Shaping a nanobody against a Mucilaginibacter monooxygenase

The target is an antibiotic biosynthesis monooxygenase from Mucilaginibacter: MKHSIIQYTVKEGRANENEGLIRDMFAQLQVEKPTGIEYVVYKTGDSSFMHMIAFDSDDANNQFTEMPAFNAFRAALKERIETPPERTDVSQVGNYKRGE

The starting nanobody, numbered sequentially along its chain, is: QVQLQESGGGLVAAGGSLRLSCAASGNTFGIALMGWYRQAPGKERELVASILSTGYTKYADSVKGRFTISRDNAKNTVYLAMASLKPEDTAVYYCAAVQVLLPRSPYEPETITEYWGQGTQVTVSS

Modelled complex:
């Protein structure tokens, strides 16, 4: 899988809006259930976010990026953020989920 | 918890119209996606239409151009306007909502919960 970390801070007063767009992405993923995607988002401060995304193929990547909720999130992202998002490509060293 | 209350189903002649409504109540914060699914006898439940909190819509190919989904975020209510109804549209129609509560820290799990209405019968006579 190709793993990426994306980090950014949104402008003051824009955190709730950004969270709503993220909620739409997770809701769409929940109902469409595409395969080959691992995705989690943390709020790392009052207005700071970290997205962790992984794809097992170009097809999985395309399914995610063609998702209307993702396009809505991305469409005005530049206007919501203080500075450009920082993207880091990473290698997964380990993963553990008990009870799932 | 979220409760979903559907209304507007019934019997209609082919070519007719119906409008379904579904109101969400309870702890409605974080309802992101609302939609309608249907299940005909002997078939699996299928998506009819869904709508995001931003107003973006998705339709099954079989209903495009005939059905319109809309929502009123202030009332937590979703609507399905059905026109040019066909006998093939006969099914139990279920309202659905997806609530998403994002984690605030590494110690909080995300919570994604699907809520379903009881279903309302739509019967289209030929």
């Amino acid at each position: 899988m190709k793993h990426s970390i994306i980090q950014y801070t949104v402008k003051e007063g824009r955190a709730n809006e950004n969270e709503g767009l993220i909620r739409d992405m997770f809701a769409q993923l929940q109902v469409e259930k595409p395969t080959g995607i691992e995705y989690v988002v943390y709020k790392t401060g009052d207005s700071s976010f970290m997205h962790m995304i992984a794809f097992d193929s170009d097809d999985a990547n395309n399914q995610f990026t063609e998702m209307p909720a993702f396009n809505a999130f991305r469409a005005a992202l530049k206007e919501r953020i203080e500075t450009p998002p920082e993207r880091t490509d990473v290698s997964q060293v380990g993963n553990y989920k008990r009870g799932e | 918890q979220v409760q979903l209350q559907e209304s507007g189903g019934g019997l209609v002649a082919a070519g007719g119209s119906l409008r379904l409504s579904c109101a969400a109540s309870g702890n409605t914060f974080g309802i992101a996606l609302m939609g309608w699914y249907r299940q005909a006898p002997g078939k699996e439940r299928e998506l009819v239409a869904s709508i995001l909190s931003t107003g973006y819509t998705k339709y099954a190919d079989s209903v495009k151009g005939r059905f319109t989904i809309s929502r009123d975020n202030a009332k937590n209510t979703v609507y399905l306007a059905m026109a040019s109804l066909k006998p093939e549209d006969t099914a139990v129609y279920y309202c659905a909502a997806v609530q998403v509560l994002l984690p605030r820290s590494p110690y909080e799990p995300e919570t994604i919960t699907e809520y379903w209405g009881q279903g309302t019968q739509v019967t289209v006579s030929s």

All structures and binding effects here are predictions from assessing modelled interfaces, not measurements.

What happens when p.Tyr56Phe removes a hydroxyl from the nanobody's CDR2? The mutant is predicted to bind far worse. Tyr56 rests against the target's Pro68, whereas the phenylalanine version finds no reliable placement. That ring contact does not explain why the hydroxyl should matter. The starting design remains the baseline.

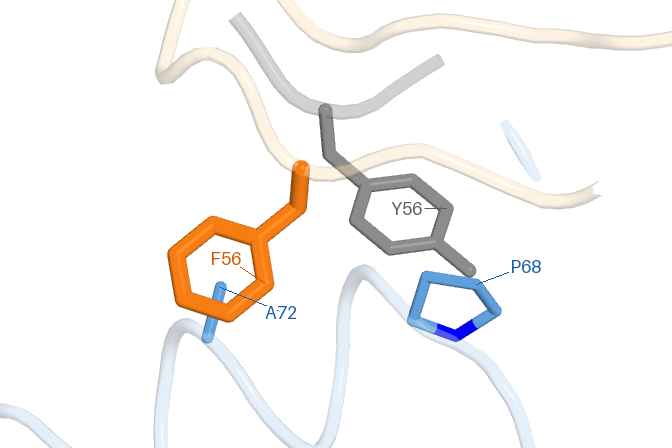
p.Tyr56Phe near Pro68 and Ala72, with the old side chain gray, the new one orange and target residues blue. Dashes in these pictures mark polar contacts in a single prediction; the text follows the consensus of the predictions, so the two can differ.

How does p.Glu110Met, in CDR3, compare? Predicted binding is about the same. Glu110 only grazes the target's Phe26 and Val40, and methionine makes no lasting contact. Elsewhere, gains at the target's Gln28, Pro68 and Asn71 may offset losses at Arg23, Asp24 and Phe26. Glutamate stays.

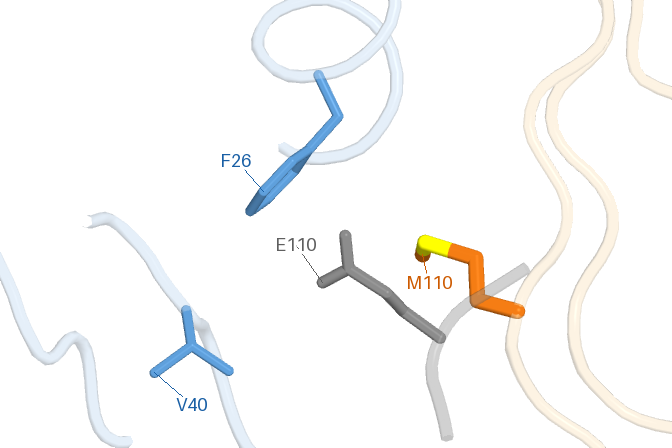
p.Glu110Met beside the target's Phe26 and Val40.

What does p.Tyr56Pro do in CDR2? It yields a better predicted binder. Proline keeps the contact with the target's Pro68, while the nanobody's Thr54 now touches Leu21 and hydrogen-bonds to Asp24. Proline restricts the backbone and may hold the loop in a favorable shape. This mutant becomes the baseline.

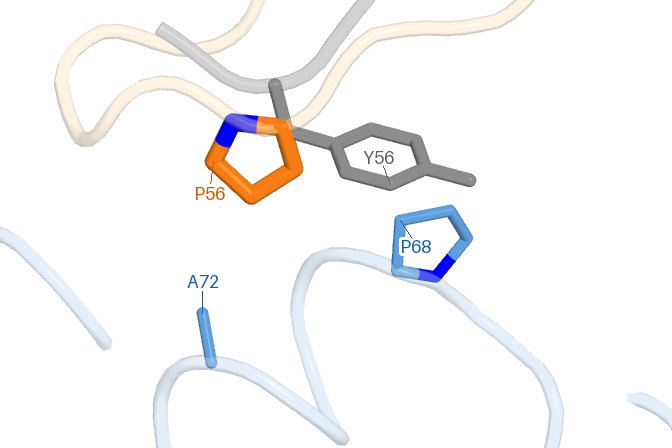
p.Tyr56Pro with the target's Pro68 and Ala72.

Can CDR1 take a negative charge through p.Phe29Asp? The mutant is predicted to bind far worse and is set aside. Phe29 lies against the target's Arg23, and with aspartate the complex has no dependable arrangement. Although aspartate could pair with arginine, the broad face of an aromatic ring probably suits this spot better.

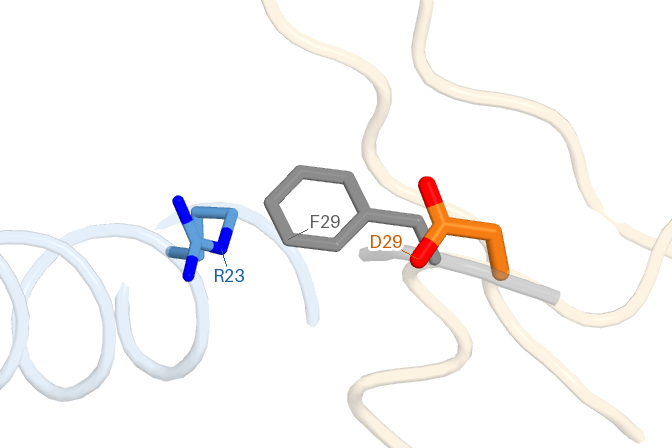
p.Phe29Asp next to the target's Arg23.

What comes of adding one carbon in CDR3 with p.Val98Ile? The result is a poorer predicted binder, so valine stays. Val98 meets the target's Ala27 and Gln30, and isoleucine keeps both while also reaching Val31. More contact need not mean a better fit, and the extra bulk may crowd the target's helix.

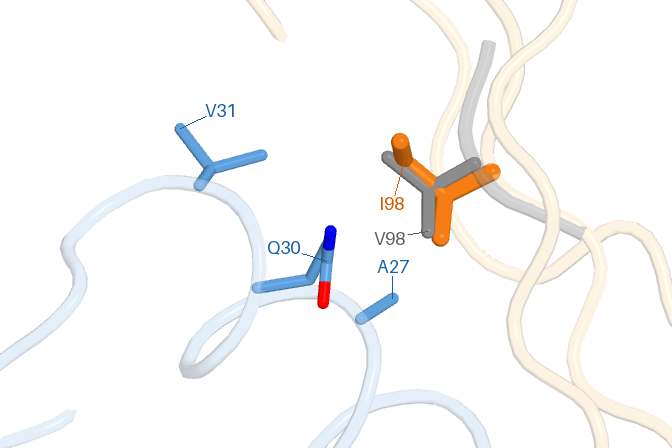
p.Val98Ile facing the target's Ala27, Gln30 and Val31.

How do p.Leu33Thr in CDR1 and p.Val100Thr in CDR3 fare together? This mutant is predicted to bind far worse. Leu33 covers the target's Ala27 and Val31, while Val100 sits against Arg23, Phe26 and Ala27 and makes a backbone hydrogen bond to Arg23. With both threonines, the placement becomes uncertain. Hydroxyls may suit this largely nonpolar patch poorly, but neither substitution can be blamed alone, and neither is kept.

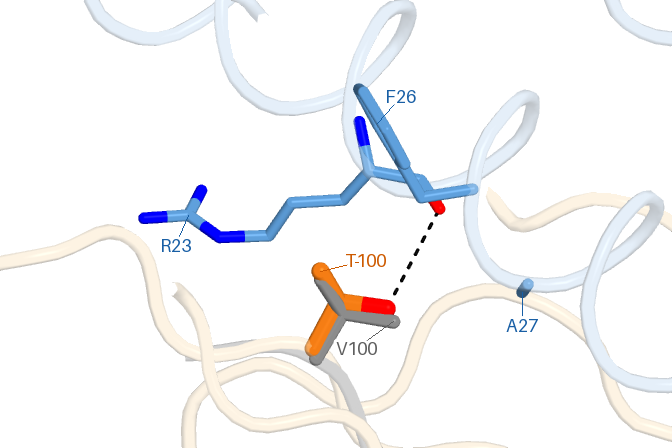
p.Val100Thr by the target's Arg23, Phe26 and Ala27.

Suppose CDR1 gains a side chain through p.Gly30Lys? The mutant is a poorer predicted binder. Glycine hardly reaches the target's Arg23, and lysine lies against it, but the nanobody's Ser53 loses its backbone hydrogen bond to Asp24 and Val100 leaves Phe26. Neighboring positive charges, or lost backbone freedom, may be responsible. The baseline keeps glycine.

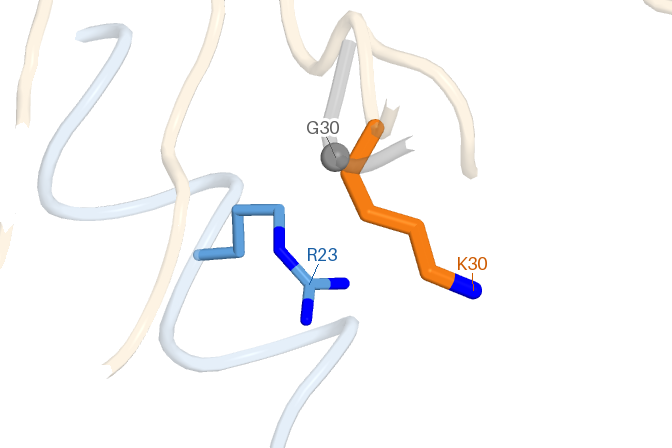
p.Gly30Lys alongside the target's Arg23.

Does it matter if p.Leu52Ile moves a side-chain branch in CDR2? Yes, the mutant is predicted to bind far worse and is dropped. Leu52 fits against the target's Asp24 and Ala69, whereas the isoleucine version cannot be placed with confidence. The two residues are equally large and similarly hydrophobic, so shape probably matters here.

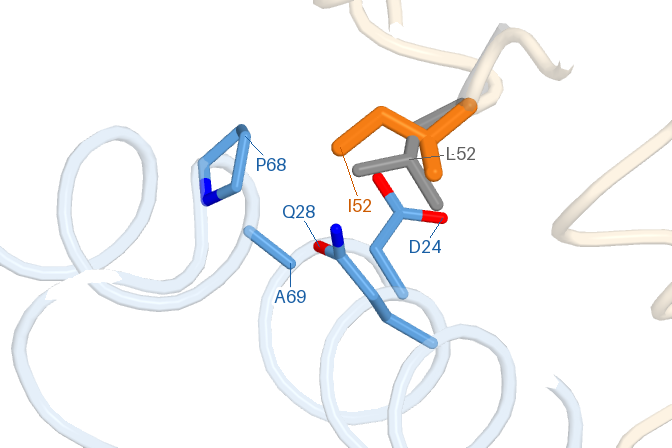
p.Leu52Ile among the target's Asp24, Gln28, Pro68 and Ala69.

What about p.Val98Leu in CDR3? It gives a poorer predicted binder. Leucine retains valine's contacts with the target's Ala27 and Gln30, but the nanobody's Leu33 loses Ala27, and Val100 and Ile112 both lose Phe26. Together with the isoleucine result, this suggests little room to spare, and valine remains.

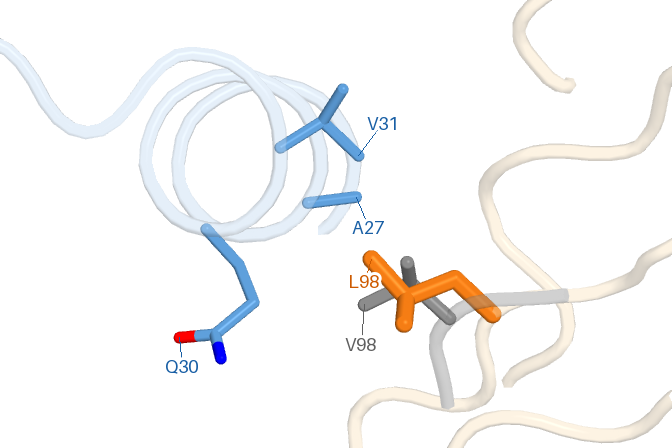
p.Val98Leu with the target's Ala27, Gln30 and Val31.

How does CDR1 respond to p.Ala32Leu? The mutant is predicted to bind far worse. Ala32 tucks against the target's Arg23 and Asp24, and with leucine no convincing complex emerges. A methyl group may be about all that fits so close to the helix. The baseline is unchanged.

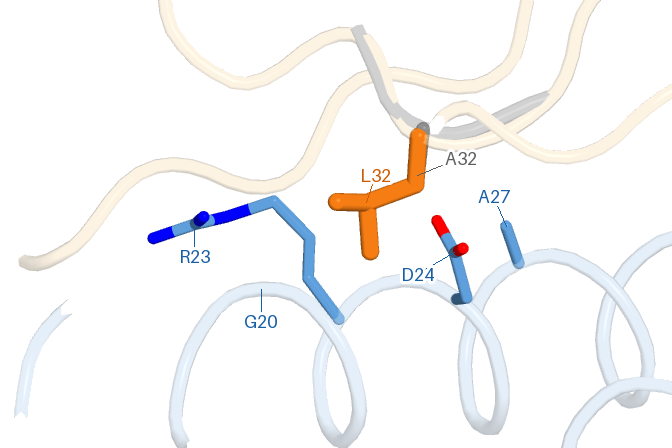
p.Ala32Leu, overlaid on the baseline's pose, near the target's Gly20, Arg23, Asp24 and Ala27.

What follows when p.Thr54Ser trims a methyl group from CDR2? The mutant is predicted to bind better and becomes the baseline. Serine preserves threonine's backbone and side-chain hydrogen bonds to the target's Asp24 but gives up Leu21. The nanobody's Leu33 also loses Ala27, and Glu114 loses its salt bridge to Lys33. These losses do not explain the gain, though a smaller residue might approach Asp24 more comfortably.

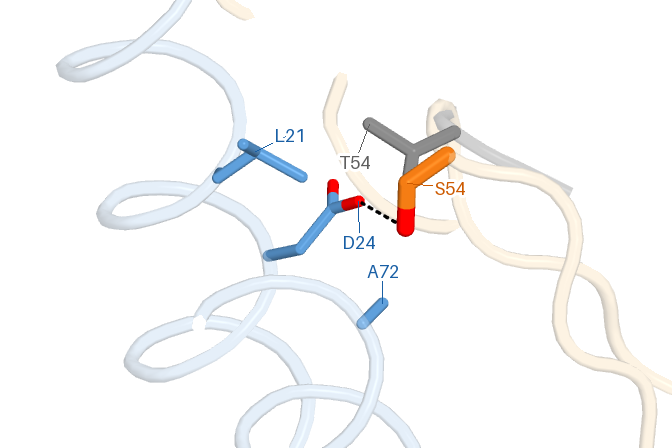
p.Thr54Ser with the target's Leu21, Asp24 and Ala72.

What if p.Phe29Asp in CDR1 is paired with p.Leu102Gln in CDR3? The pair makes a far poorer predicted binder and is not kept. Both original side chains lean on the target's Arg23, and their polar replacements leave the docking uncertain. Since p.Phe29Asp alone does similar damage on an earlier baseline, glutamine's own effect is unknown.

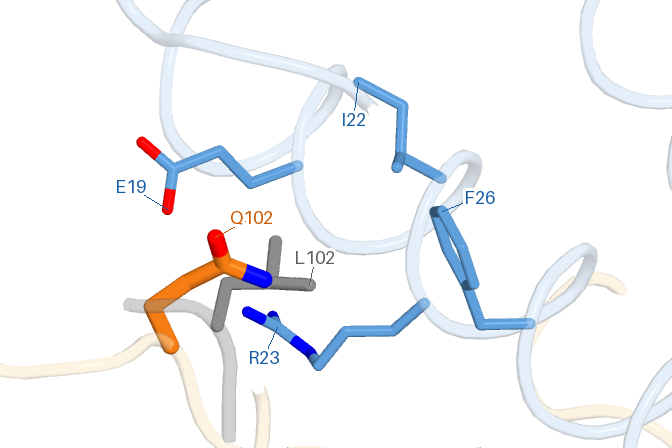
p.Leu102Gln, overlaid on the baseline's pose, by the target's Glu19, Ile22, Arg23 and Phe26.

Where do p.Leu33Ile in CDR1 and p.Leu52Glu in CDR2 lead? This mutant is predicted to bind far worse. In the baseline, Leu33 touches the target's Val31, and Leu52 touches Asp24 and Ala69, while the mutant has no trustworthy placement. Glutamate could be repelled by Asp24, but the two substitutions cannot be separated. Both leucines stay.

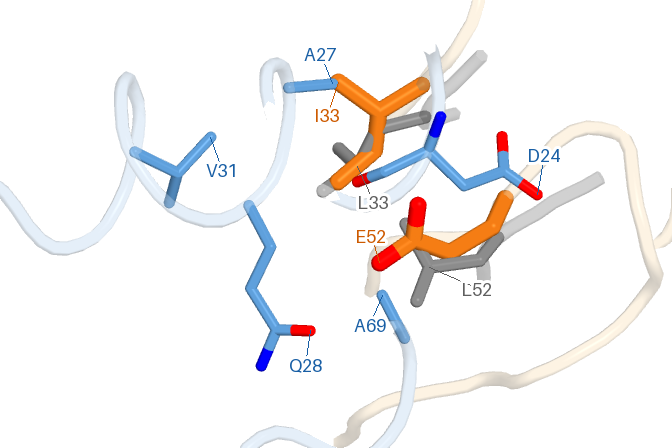
p.Leu33Ile and p.Leu52Glu around the target's Asp24, Ala27, Gln28, Val31 and Ala69.

And p.Tyr107Glu combined with p.Glu110Met, both in CDR3? The mutant is a better predicted binder, and both enter the baseline. Position 107 has no persistent target contact before or after. Met110, unlike the glutamate, settles against the target's Phe26, a natural partner for its nonpolar chain, and the nanobody's Leu52 gains Pro68. Methionine alone makes no clear difference on the starting design, so the credit belongs to the pair in this setting.

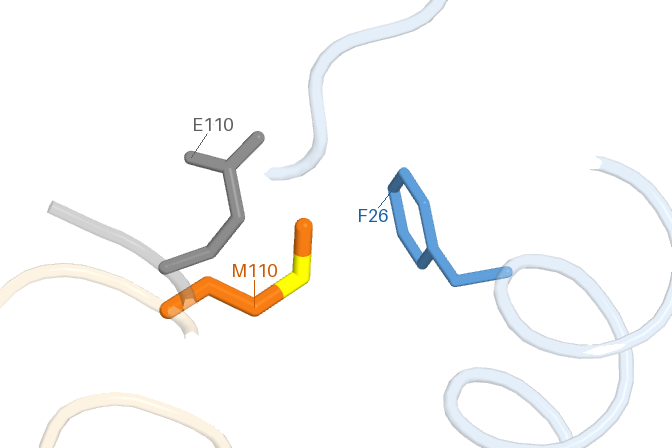
p.Glu110Met beside the target's Phe26.

How does a polar amide fare in CDR2, with p.Leu52Asn? The mutant is predicted to bind far worse. Leucine spans the target's Asp24, Pro68 and Ala69. Asparagine keeps Asp24 and hydrogen-bonds to Gln28 but lets go of the other two. The new bond apparently cannot replace leucine's nonpolar fit, and the substitution is discarded.

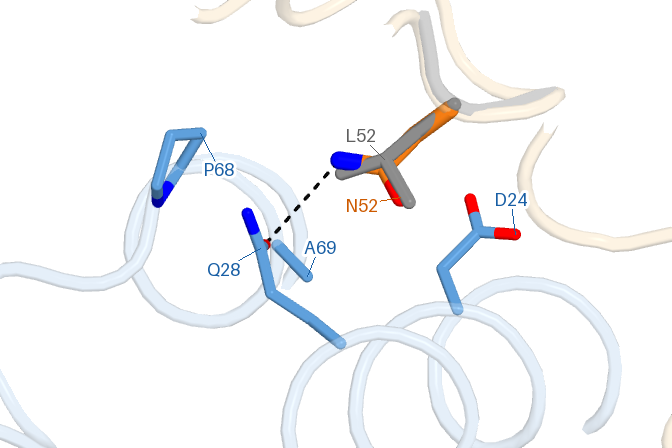
p.Leu52Asn amid the target's Asp24, Gln28, Pro68 and Ala69.

What is the effect of p.Pro109Lys in CDR3? This mutant is predicted to bind better and takes over as the baseline. Neither proline nor lysine holds a contact with the target, so the contacts offer no explanation. A change in the loop's flexibility or charge is one possibility.

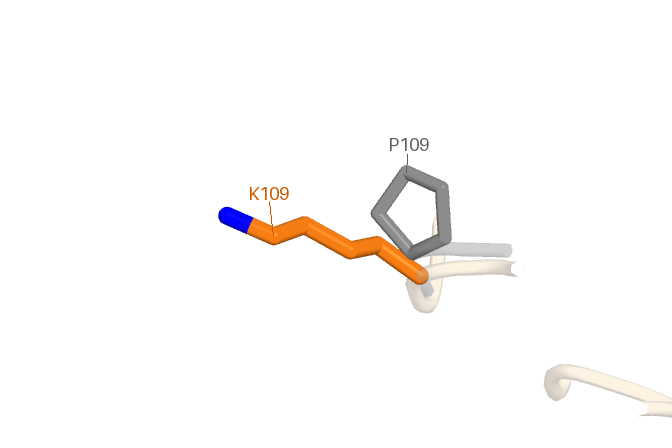
p.Pro109Lys, with no target residue close enough to be drawn.

What does p.Leu52Pro bring to CDR2? It makes a far poorer predicted binder, so leucine is retained. Proline still meets the target's Asp24 but loses Pro68 and Ala69. The nanobody's Ser53 regains a backbone hydrogen bond to Asp24, while Pro56 slips off Ala72. As with the other replacements here, leucine's particular reach and shape seem hard to reproduce.

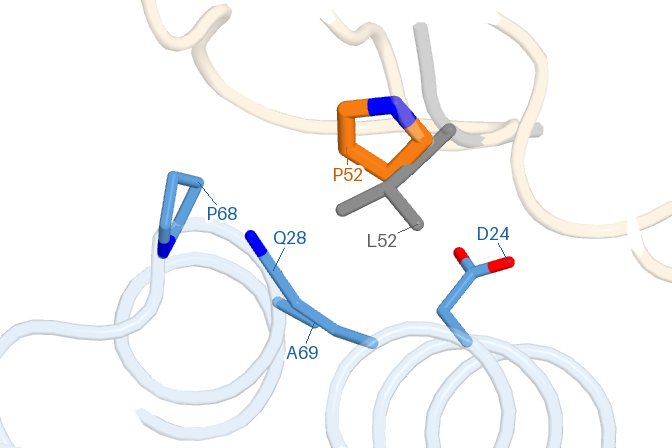
p.Leu52Pro near the target's Asp24, Gln28, Pro68 and Ala69.

How does p.Leu102Ile play out in CDR3? The mutant is predicted to bind worse and is not adopted. Both side chains touch the target's Glu19 and Arg23, and the nanobody's Val98 even regains Gln30. The contacts do not account for the decline, though branching nearer the backbone may fit less well.

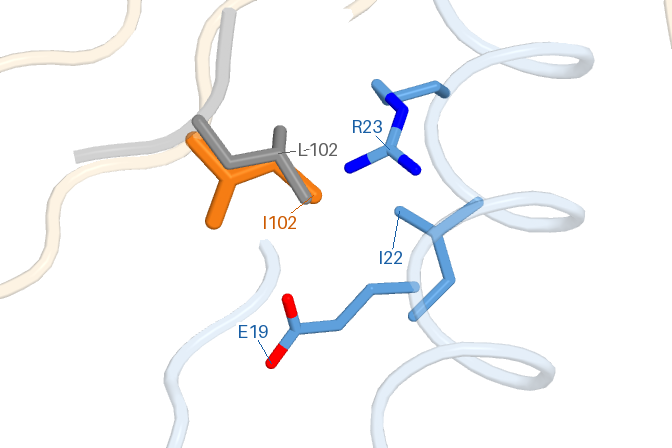
p.Leu102Ile with the target's Glu19, Ile22 and Arg23.

The best design overall carries p.Thr54Ser, p.Tyr56Pro, p.Tyr107Glu, p.Pro109Lys and p.Glu110Met. It is predicted to bind far better than the starting nanobody, with a confidently modelled interface.

Its sequence is: QVQLQESGGGLVAAGGSLRLSCAASGNTFGIALMGWYRQAPGKERELVASILSSGPTKYADSVKGRFTISRDNAKNTVYLAMASLKPEDTAVYYCAAVQVLLPRSPEEKMTITEYWGQGTQVTVSS

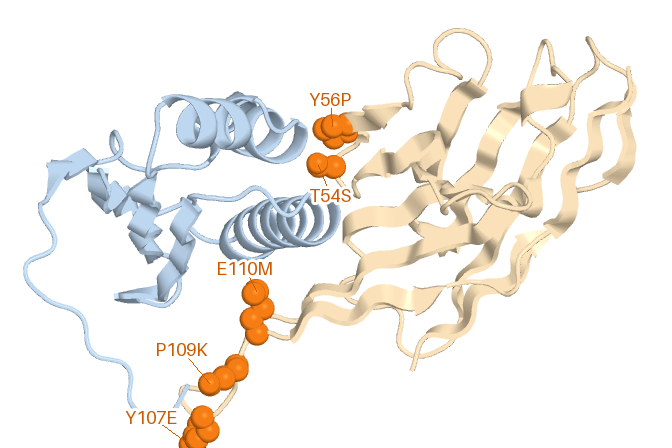
The final complex, with the target pale blue, the nanobody pale orange and side chains that differ from the start as orange spheres.

So what does this target want from a binder? The predictions favor closely fitted nonpolar side chains along its helix from Glu19 to Glu32. The nanobody's Phe29 and Leu102 lie against Arg23, Leu33 covers Ala27 and Val31, and Met110 and Ile112 meet Phe26. Nearer the helix, small residues are favored: Gly30, Ala32, and valines at 98 and 100 against Ala27.

In CDR2, the predictions favor leucine at 52, spanning the target's Asp24, Pro68 and Ala69, and proline at 56, against Pro68 and Ala72. Serines at 53 and 54 supply hydrogen bonds to Asp24. At the edge, the nanobody's Lys58 pairs with the target's Glu32, and Glu114 with Gln30 and Lys33, though no substitution tests these links. Glu107 and Lys109 belong to the favored design without steady target contact.

The predictions argue against extra bulk at the nanobody's positions 30, 32 and 98, aspartate at 29, phenylalanine at 56, threonines at 33 and 100 together, and any tested replacement of Leu52. Even isoleucine for leucine is disfavored at 52 and 102, which suggests that shape counts here as well as hydrophobicity.